Shaping a minibinder for an Actinomycetes translation initiation inhibitor

The target, a translation initiation inhibitor from Actinomycetes, or possibly one domain of it: MFLARVGIMSSDHPYSPAKRAGNHIYVSGALSVDHDYQPVSGRKEAVDAALERMRERLATEGGELRDVVKLTYFVTDITLREECNEQFREHFMDNRPARSFVEASALPYGASVEIDAIAVVE

The starting binder, a helical protein of 84 residues: NLTATEVYEEIRELFRELVELLFFLHDGKPSPDKKKEVKEKIKILKEILRELIEMYEELEEQDPGASNPEYDREVAYIAKVINQ

Here is the predicted structure of the unmutated complex.
């Protein structure tokens, strides 16, 4: 109904924010940025922003945080691990997904945190 | 007559388009003319989503026995995102 008014014109981007394959959802790395892609400062604030951007992408395919089974965190400061652990305690204690956690020398847009995810629905 | 489920499905499809447009706008390197076009589409799409969310809520109120808690959570989350 309303799709005809807007049109779907996303073919110029080389990859998807999220991709569903059967009951699996693969979420592209989401950065600690706001919706204008400006980096979010602060330790907890950046960790929270990255998770929120990932959650938005996940939701496009009908996934929720409870459906997440694997997360990979990329950070520019390895000491952010404690803030990431606090985030896990806040959001994931009911299902406790598997996690990789690594430091990178840089992330796009000057972000300090990037999170990718795999979720399973149904 | 649309059902709450049909409206939910439309909401999710348009939300997918919104996320794709935001992603393209900042990562896709659009020309200045394309960037302006995409920004206008984003504005229109958010307004349509607000209308659909209101419609979903009205349909749920009219037939509470047919409610789907998962859809309710997803619609509430999408509403939160687009009103930021």
């Amino acid at each position: 109904m309303f799709l005809a008014r807007v049109g779907i014109m996303s073919s110029d981007h080389p990859y998807s924010p999220a991709k569903r394959a059967g009951n699996h959802i693969y979420v592209s790395g989401a950065l600690s940025v706001d919706h204008d892609y400006q980096p979010v400062s602060g330790r907890k604030e950046a960790v929270d922003a990255a998770l929120e951007r990932m959650r938005e992408r996940l939701a496009t395919e009908g996934g929720e945080l409870r459906d997440v089974v694997k997360l990979t965190y990329f950070v520019t400061d390895i000491t952010l691990r404690e803030e990431c652990n606090e985030q896990f305690r806040e959001h994931f204690m009911d299902n406790r997904p598997a996690r990789s956690f690594v430091e990178a020398s840089a992330l796009p847009y000057g972000a300090s945190v990037e999170i990718d995810a795999i979720a399973v629905v149904e | 007559n649309l059902t709450a489920t049909e409206v939910y499905e439309e909401i999710r499809e348009l939300f997918r388009e919104l996320v794709e447009l935001l992603f393209f706008l900042h990562d896709g390197k659009p020309s200045p003319d394309k960037k302006k076009e995409v920004k206008e589409k984003i504005k229109i799409l958010k307004e349509i989503l607000r209308e659909l969310i209101e419609m979903y809520e009205e349909l749920e109120e009219q037939d509470p026995g047919a409610s789907n808690p998962e859809y309710d959570r997803e619609v509430a989350y999408i509403a939160k995102v687009i009103n930021q």

The binder's first helix runs from target Thr60 and Glu61, past target Pro17, to loops bearing target His13 and Tyr109. Its second helix meets the target's N-terminal end, and its third lies along target Glu52 to Arg66. All structures here are computed, and every verdict on binding comes from a prediction of the interface, not a measurement. Residues belong to the binder unless marked as the target's.

What does Phe15 to Trp do in the first helix? It makes a far poorer predicted binder. Phe15 rests against target Ala59 and Thr60, whereas the mutant cannot be placed reliably on the target. The larger ring may not fit there.

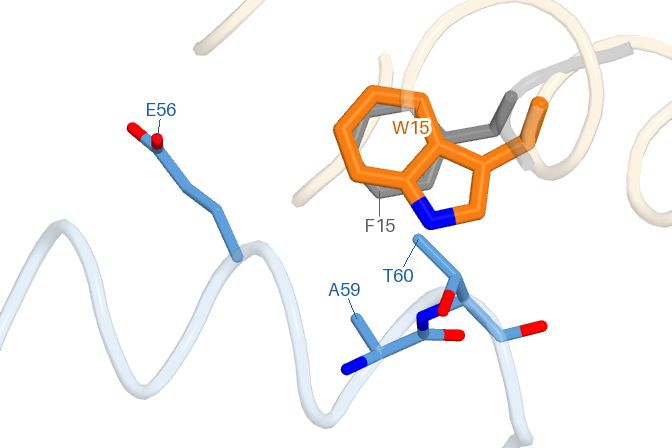
Phe15 to Trp, overlaid on the earlier pose near target Glu56, Ala59 and Thr60, with the old side chain gray, the new one orange and target residues blue. These views use one predicted model apiece and draw its polar contacts as dashes; the text follows the consensus of the predictions, so the two can differ.

How do Arg12 to Asn, Phe23 to Met and Tyr77 to Arg fare together? The modelled interaction gets weaker. Asn12 lets go of target Thr60 to Gly62, while Met23 keeps the ring's partners and adds target Ser16. Arg77 forms a salt bridge with target Glu52, but loses most of the tyrosine's packing and sits near positive target Arg55. No single swap can be blamed.

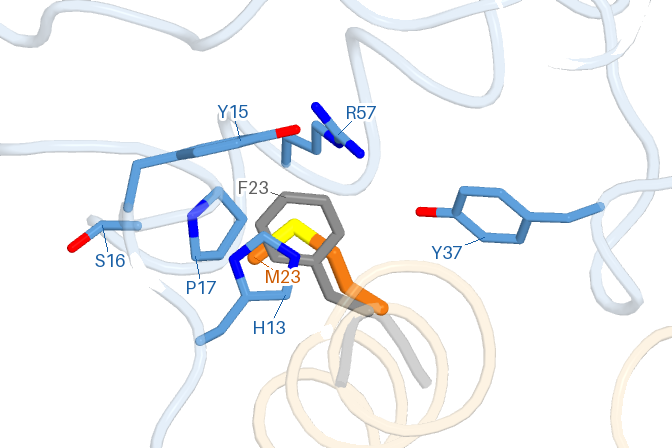
Phe23 to Met beside target His13, Tyr15, Ser16 and Pro17.

What about Arg12 to Ile, His26 to Leu and Gly28 to Leu? This mutant is a poorer predicted binder. Ile12 loses the arginine's contacts, Leu26 trades packing against target Asp36 for target Tyr109, and Leu28, in a loop, finds no lasting partner. Nearby, Asp27 loses its hydrogen bond to target Tyr109, which may add to the cost.

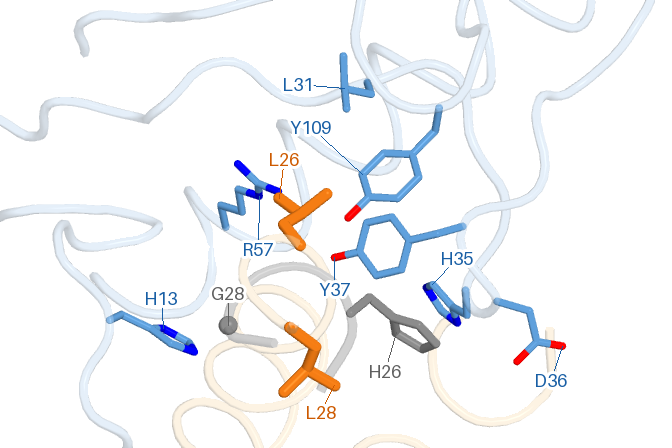
His26 to Leu and Gly28 to Leu near target His13, Asp36, Tyr37 and Tyr109.

What follows from Leu14 to Val, Leu52 to Ile and Tyr77 to Gly? Predicted binding weakens. The leucines touch target Leu3 and Phe2 respectively, and their replacements do not. Glycine gives up all of Tyr77's contacts along the target helix and may also loosen the binder's third helix.

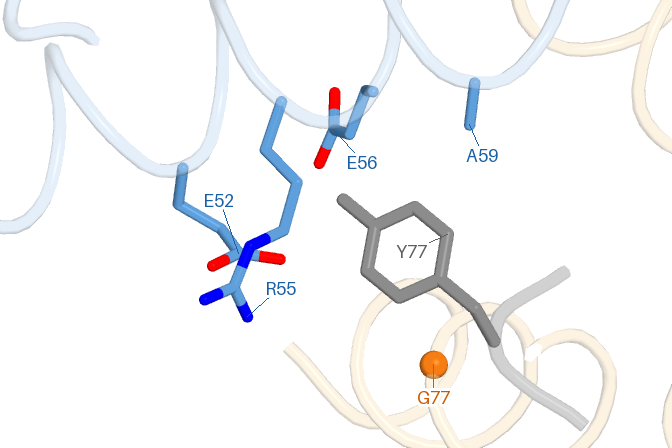
Tyr77 to Gly opposite target Glu52, Arg55, Glu56 and Ala59.

Do Arg16 to Gln, Glu20 to Asp and Arg73 to Asn make a difference? The modelled interaction stays about as strong. Salt bridges from Arg16 to target Glu61 and from Arg73 to target Glu64 disappear, and Asp20 no longer reaches target Pro17. The binder shifts, however, and new hydrogen bonds from Arg12 to the backbone of target Ala59 and Thr60 may compensate. The starting sequence remains the best design so far.

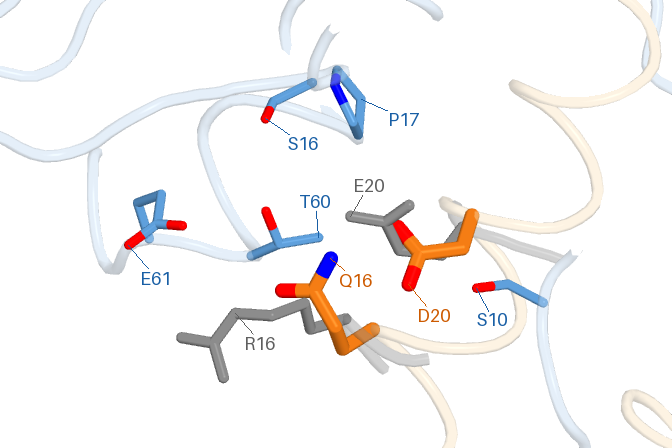
Arg16 to Gln and Glu20 to Asp with target Ser10, Pro17, Thr60 and Glu61.

What does Glu70 to Arg do in the third helix? It gives a far better predicted binder. Glu70 places a negative charge beside target Glu64. Arginine instead forms salt bridges with target Glu64 and Asp67 and a hydrogen bond to the backbone of target Gly62. Turning repulsion into attraction probably explains the gain, and this mutant becomes the best design so far.

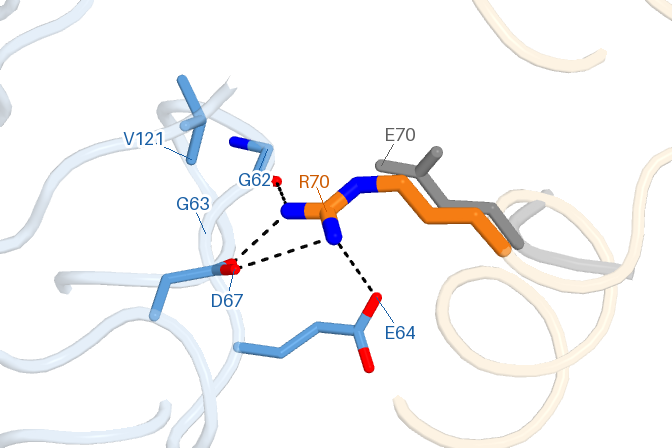
Glu70 to Arg beside target Gly62, Glu64 and Asp67.

With Arg70 in place, how do Glu17 to Lys, Leu52 to Thr and Tyr77 to Leu fare? The modelled interaction gets weaker. Lys17 picks up target Leu3, but Thr52 loses target Phe2, and of the tyrosine's partners Leu77 retains only target Arg55. Leucine may cover this helix less well than a flat ring, though its effect is not isolated.

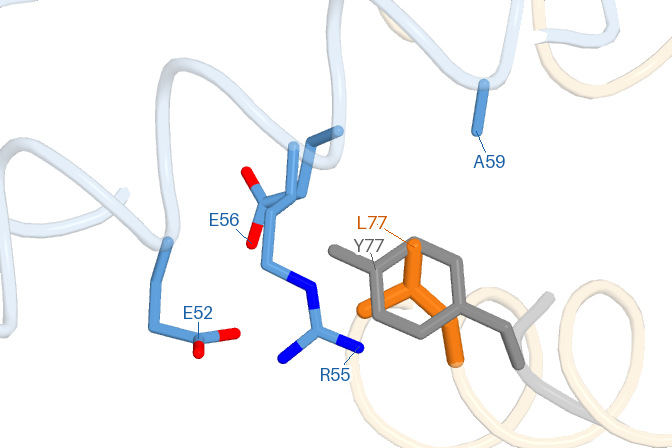
Tyr77 to Leu opposite target Glu52, Arg55, Glu56 and Ala59.

What comes of the charge reversal Arg12 to Glu? The mutant is a far poorer predicted binder, with no dependable position on the target. Arg12 donates a hydrogen bond to the backbone of target Thr60 and lies against target Glu61. Glutamate cannot donate that bond and is probably repelled by its acidic neighbour.

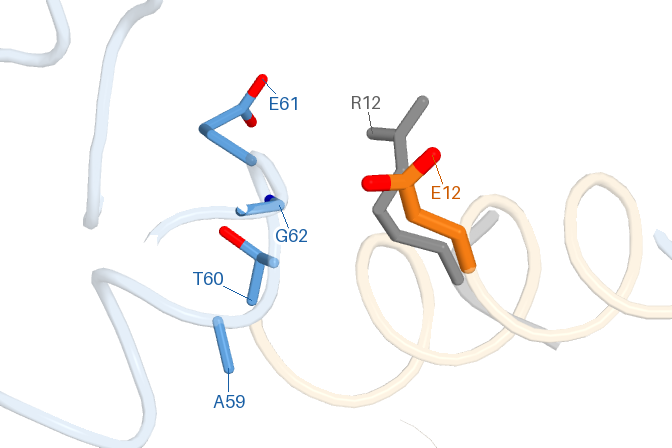
Arg12 to Glu, overlaid on the earlier pose near target Thr60, Glu61 and Gly62.

Does Lys41 to Arg matter in the second helix? Predicted binding hardly changes, and the swap is set aside. Lysine only grazes target Val6 and Gly7, while arginine hydrogen-bonds to their backbone and reaches target Met9. Leu14 and Leu52 lose their target contacts, perhaps cancelling the benefit.

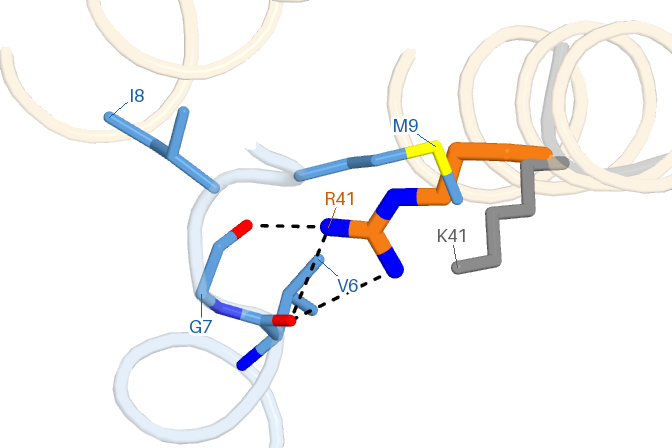
Lys41 to Arg beside target Val6, Gly7 and Met9.

What if Lys41 to Arg comes with Glu10 to Leu and Phe23 to Met? The modelled interaction gets stronger, and all three swaps are carried forward. Flexible Met23 keeps target His13, Tyr15 and Pro17 and adds target Ser16 and Arg57, while Asp27 gains a hydrogen bond to target Tyr15. Leu10 has no lasting contact, and Arg41 here only brushes target Arg5. The contacts point toward the region around Met23, but no mutant tests that swap alone.

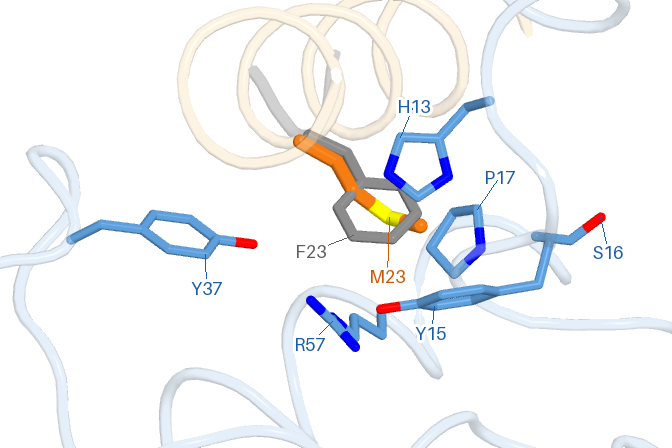
Phe23 to Met among target His13, Tyr15, Ser16, Pro17 and Arg57.

How does the design respond to Val38 to Trp, Arg41 to Ala and Arg70 to Tyr? It becomes a far poorer predicted binder. Trp38 gains target Ile8, and Ala41 gives up only a glancing contact. Tyr70 hydrogen-bonds to target Gly62 and Asp67 but cannot form the arginine's salt bridges. The missing charge is a plausible cause, although the other swaps may contribute.

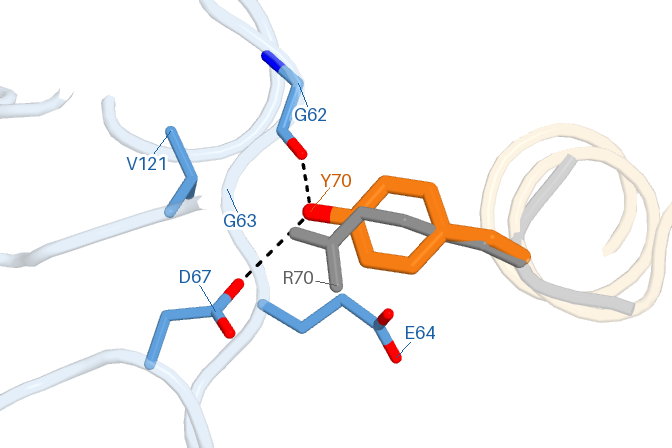
Arg70 to Tyr beside target Gly62, Glu64 and Asp67.

What do Leu22 to Arg and Glu74 to Val bring? The result is a better predicted binder and the new best design so far. Leu22 scarcely reaches target Tyr37, whereas Arg22 settles against target His35. Val74 touches target Gly62 and Glu64 without the glutamate's negative charge. Both new packing and relief of repulsion could help, and their shares cannot be separated.

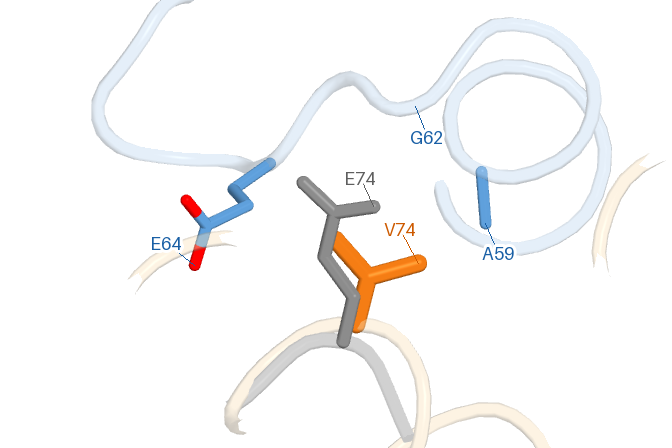
Glu74 to Val near target Ala59, Gly62 and Glu64.

From there, what is the effect of Phe24 to Glu and Tyr77 to Phe? The modelled interaction is about the same. Position 24 exchanges target Asp12 and His13 for target Ser11. Phe77 loses the hydrogen bonds to target Glu52 and the backbone of target Glu56, yet preserves the ring's packing.

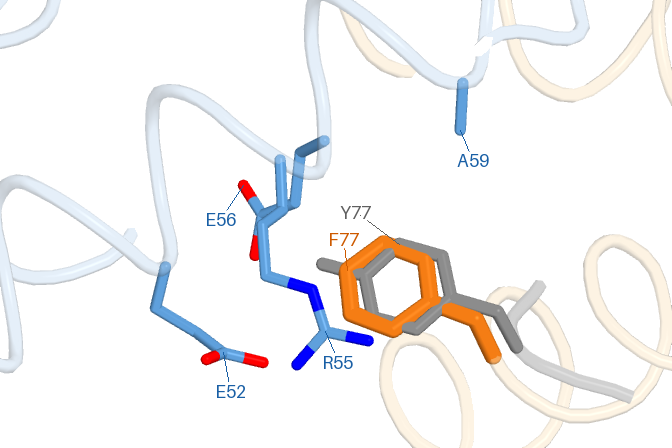
Tyr77 to Phe opposite target Glu52, Arg55, Glu56 and Ala59.

And Glu13 to Lys with Ile48 to Leu and Tyr77 to Phe? This is a comparable predicted binder. Position 13 has no lasting contact either way, and position 48 moves from target Phe2 and Val6 to target Arg5. Phe77 keeps its place, while Lys80 gains a salt bridge to target Glu52.

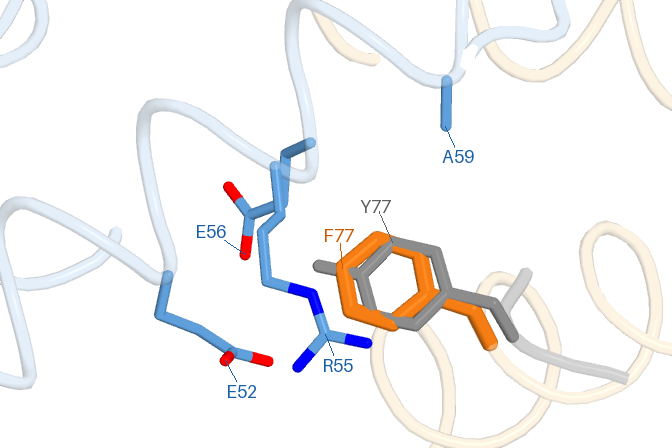
Tyr77 to Phe with target Glu52, Arg55, Glu56 and Ala59.

What happens when Lys36 to Pro joins Phe24 to Glu and Tyr77 to Phe? Predicted binding stays level. Glu24 hydrogen-bonds to target Ser11 and the backbone of target Asp12, whose negative charge may offset the gain. Phe77 again preserves the packing. Position 36 makes no lasting target contact, and although proline can disrupt a helix, no net cost appears.

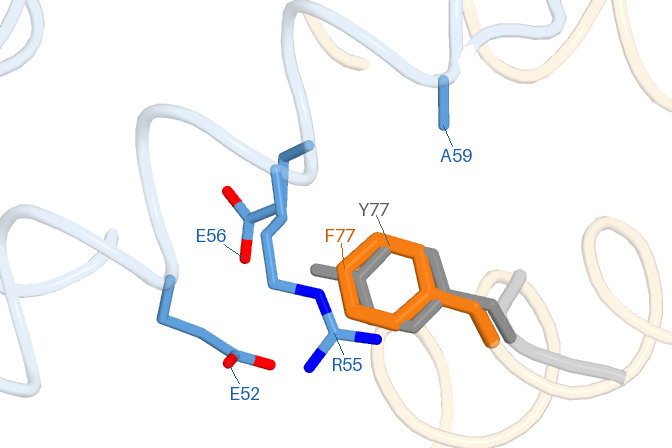
Tyr77 to Phe near target Glu52, Arg55, Glu56 and Ala59.

How does Arg12 to His fare alone? The modelled interaction gets weaker. Histidine keeps the contacts with target Thr60 and Glu61 and even adds a hydrogen bond to the backbone of target Gly62, so the local contacts do not explain the result. Being mostly neutral, it may lack arginine's attraction to this acidic patch.

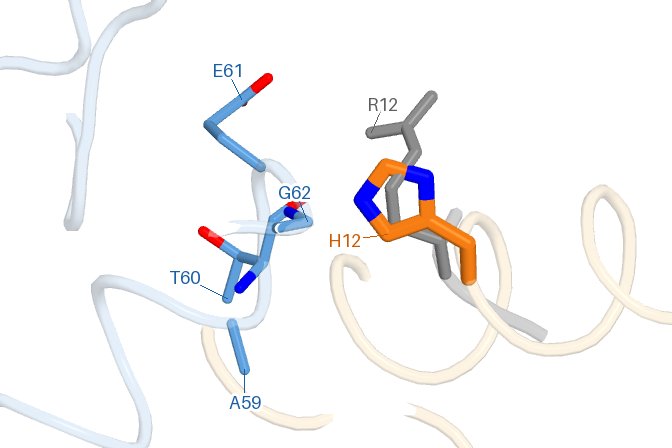
Arg12 to His beside target Thr60, Glu61 and Gly62.

What about Thr5 to Lys, Glu13 to Lys and Tyr77 to Phe? Predicted binding is essentially unchanged. Positions 5 and 13 have no regular target partner before or after, and Phe77 covers the same residues as tyrosine.

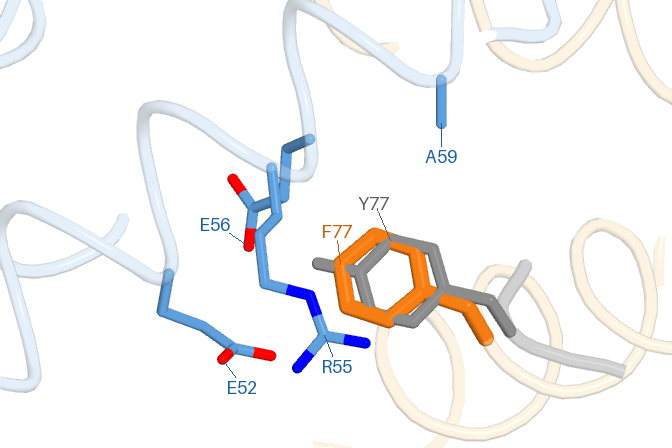
Tyr77 to Phe alongside target Glu52, Arg55, Glu56 and Ala59.

What does Tyr77 to Phe do by itself? It gives a similar predicted binder. The hydroxyl's hydrogen bonds vanish, the ring stays against the target helix, and Lys80 pairs with target Glu52. The hydroxyl therefore seems dispensable, perhaps because that salt bridge compensates. None of the Phe77 mutants is carried forward.

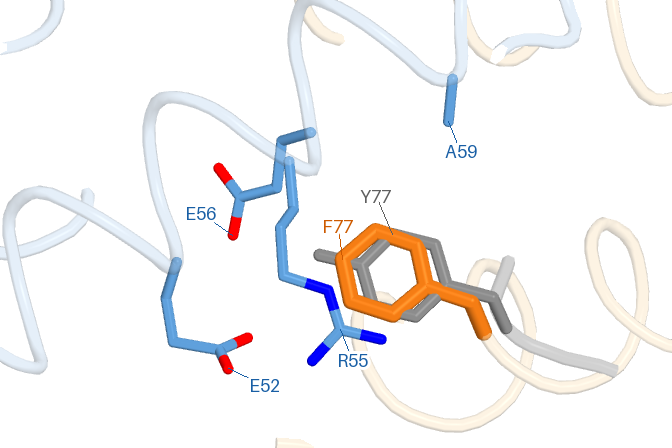
Tyr77 to Phe facing target Glu52, Arg55, Glu56 and Ala59.

The best design overall combines Glu10 to Leu, Leu22 to Arg, Phe23 to Met, Lys41 to Arg, Glu70 to Arg and Glu74 to Val. It is a far better predicted binder than the start, with a confidently modelled interface.

Its sequence: NLTATEVYELIRELFRELVELRMFLHDGKPSPDKKKEVKERIKILKEILRELIEMYEELEEQDPGASNPRYDRVVAYIAKVINQ

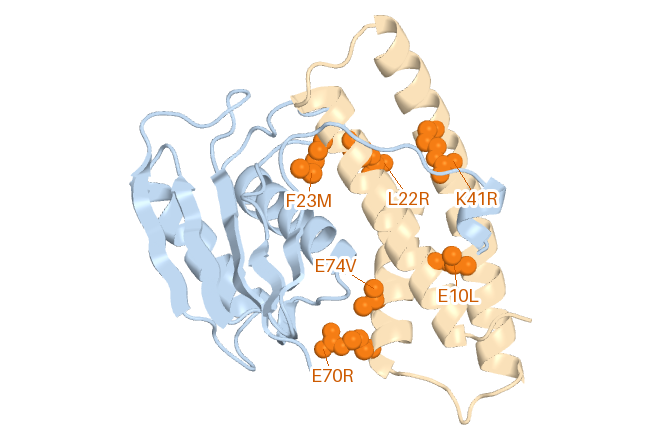
The final complex, with the target pale blue, the binder pale orange and side chains that differ from the start as orange spheres.

The predictions favor positive charge facing the target's acidic stretch of Glu61, Glu64 and Asp67. Single swaps support arginine at binder positions 70 and 12 most directly. They also favor phenylalanine over tryptophan at 15, against target Ala59 and Thr60. At 77, tyrosine and phenylalanine serve about equally, which suggests that the target helix suits an aromatic ring.

Met23 near target Pro17, Arg22 against target His35 and uncharged Val74 beside target Glu64 are favored too, though only as parts of combinations. His26 and Asp27 supply hydrogen bonds to the target's loops, while position 24 appears tolerant. For stronger predicted binding, avoid glutamate at 12 or 70, histidine at 12, tryptophan at 15 and, on the less direct evidence of combined swaps, removing the ring at 77.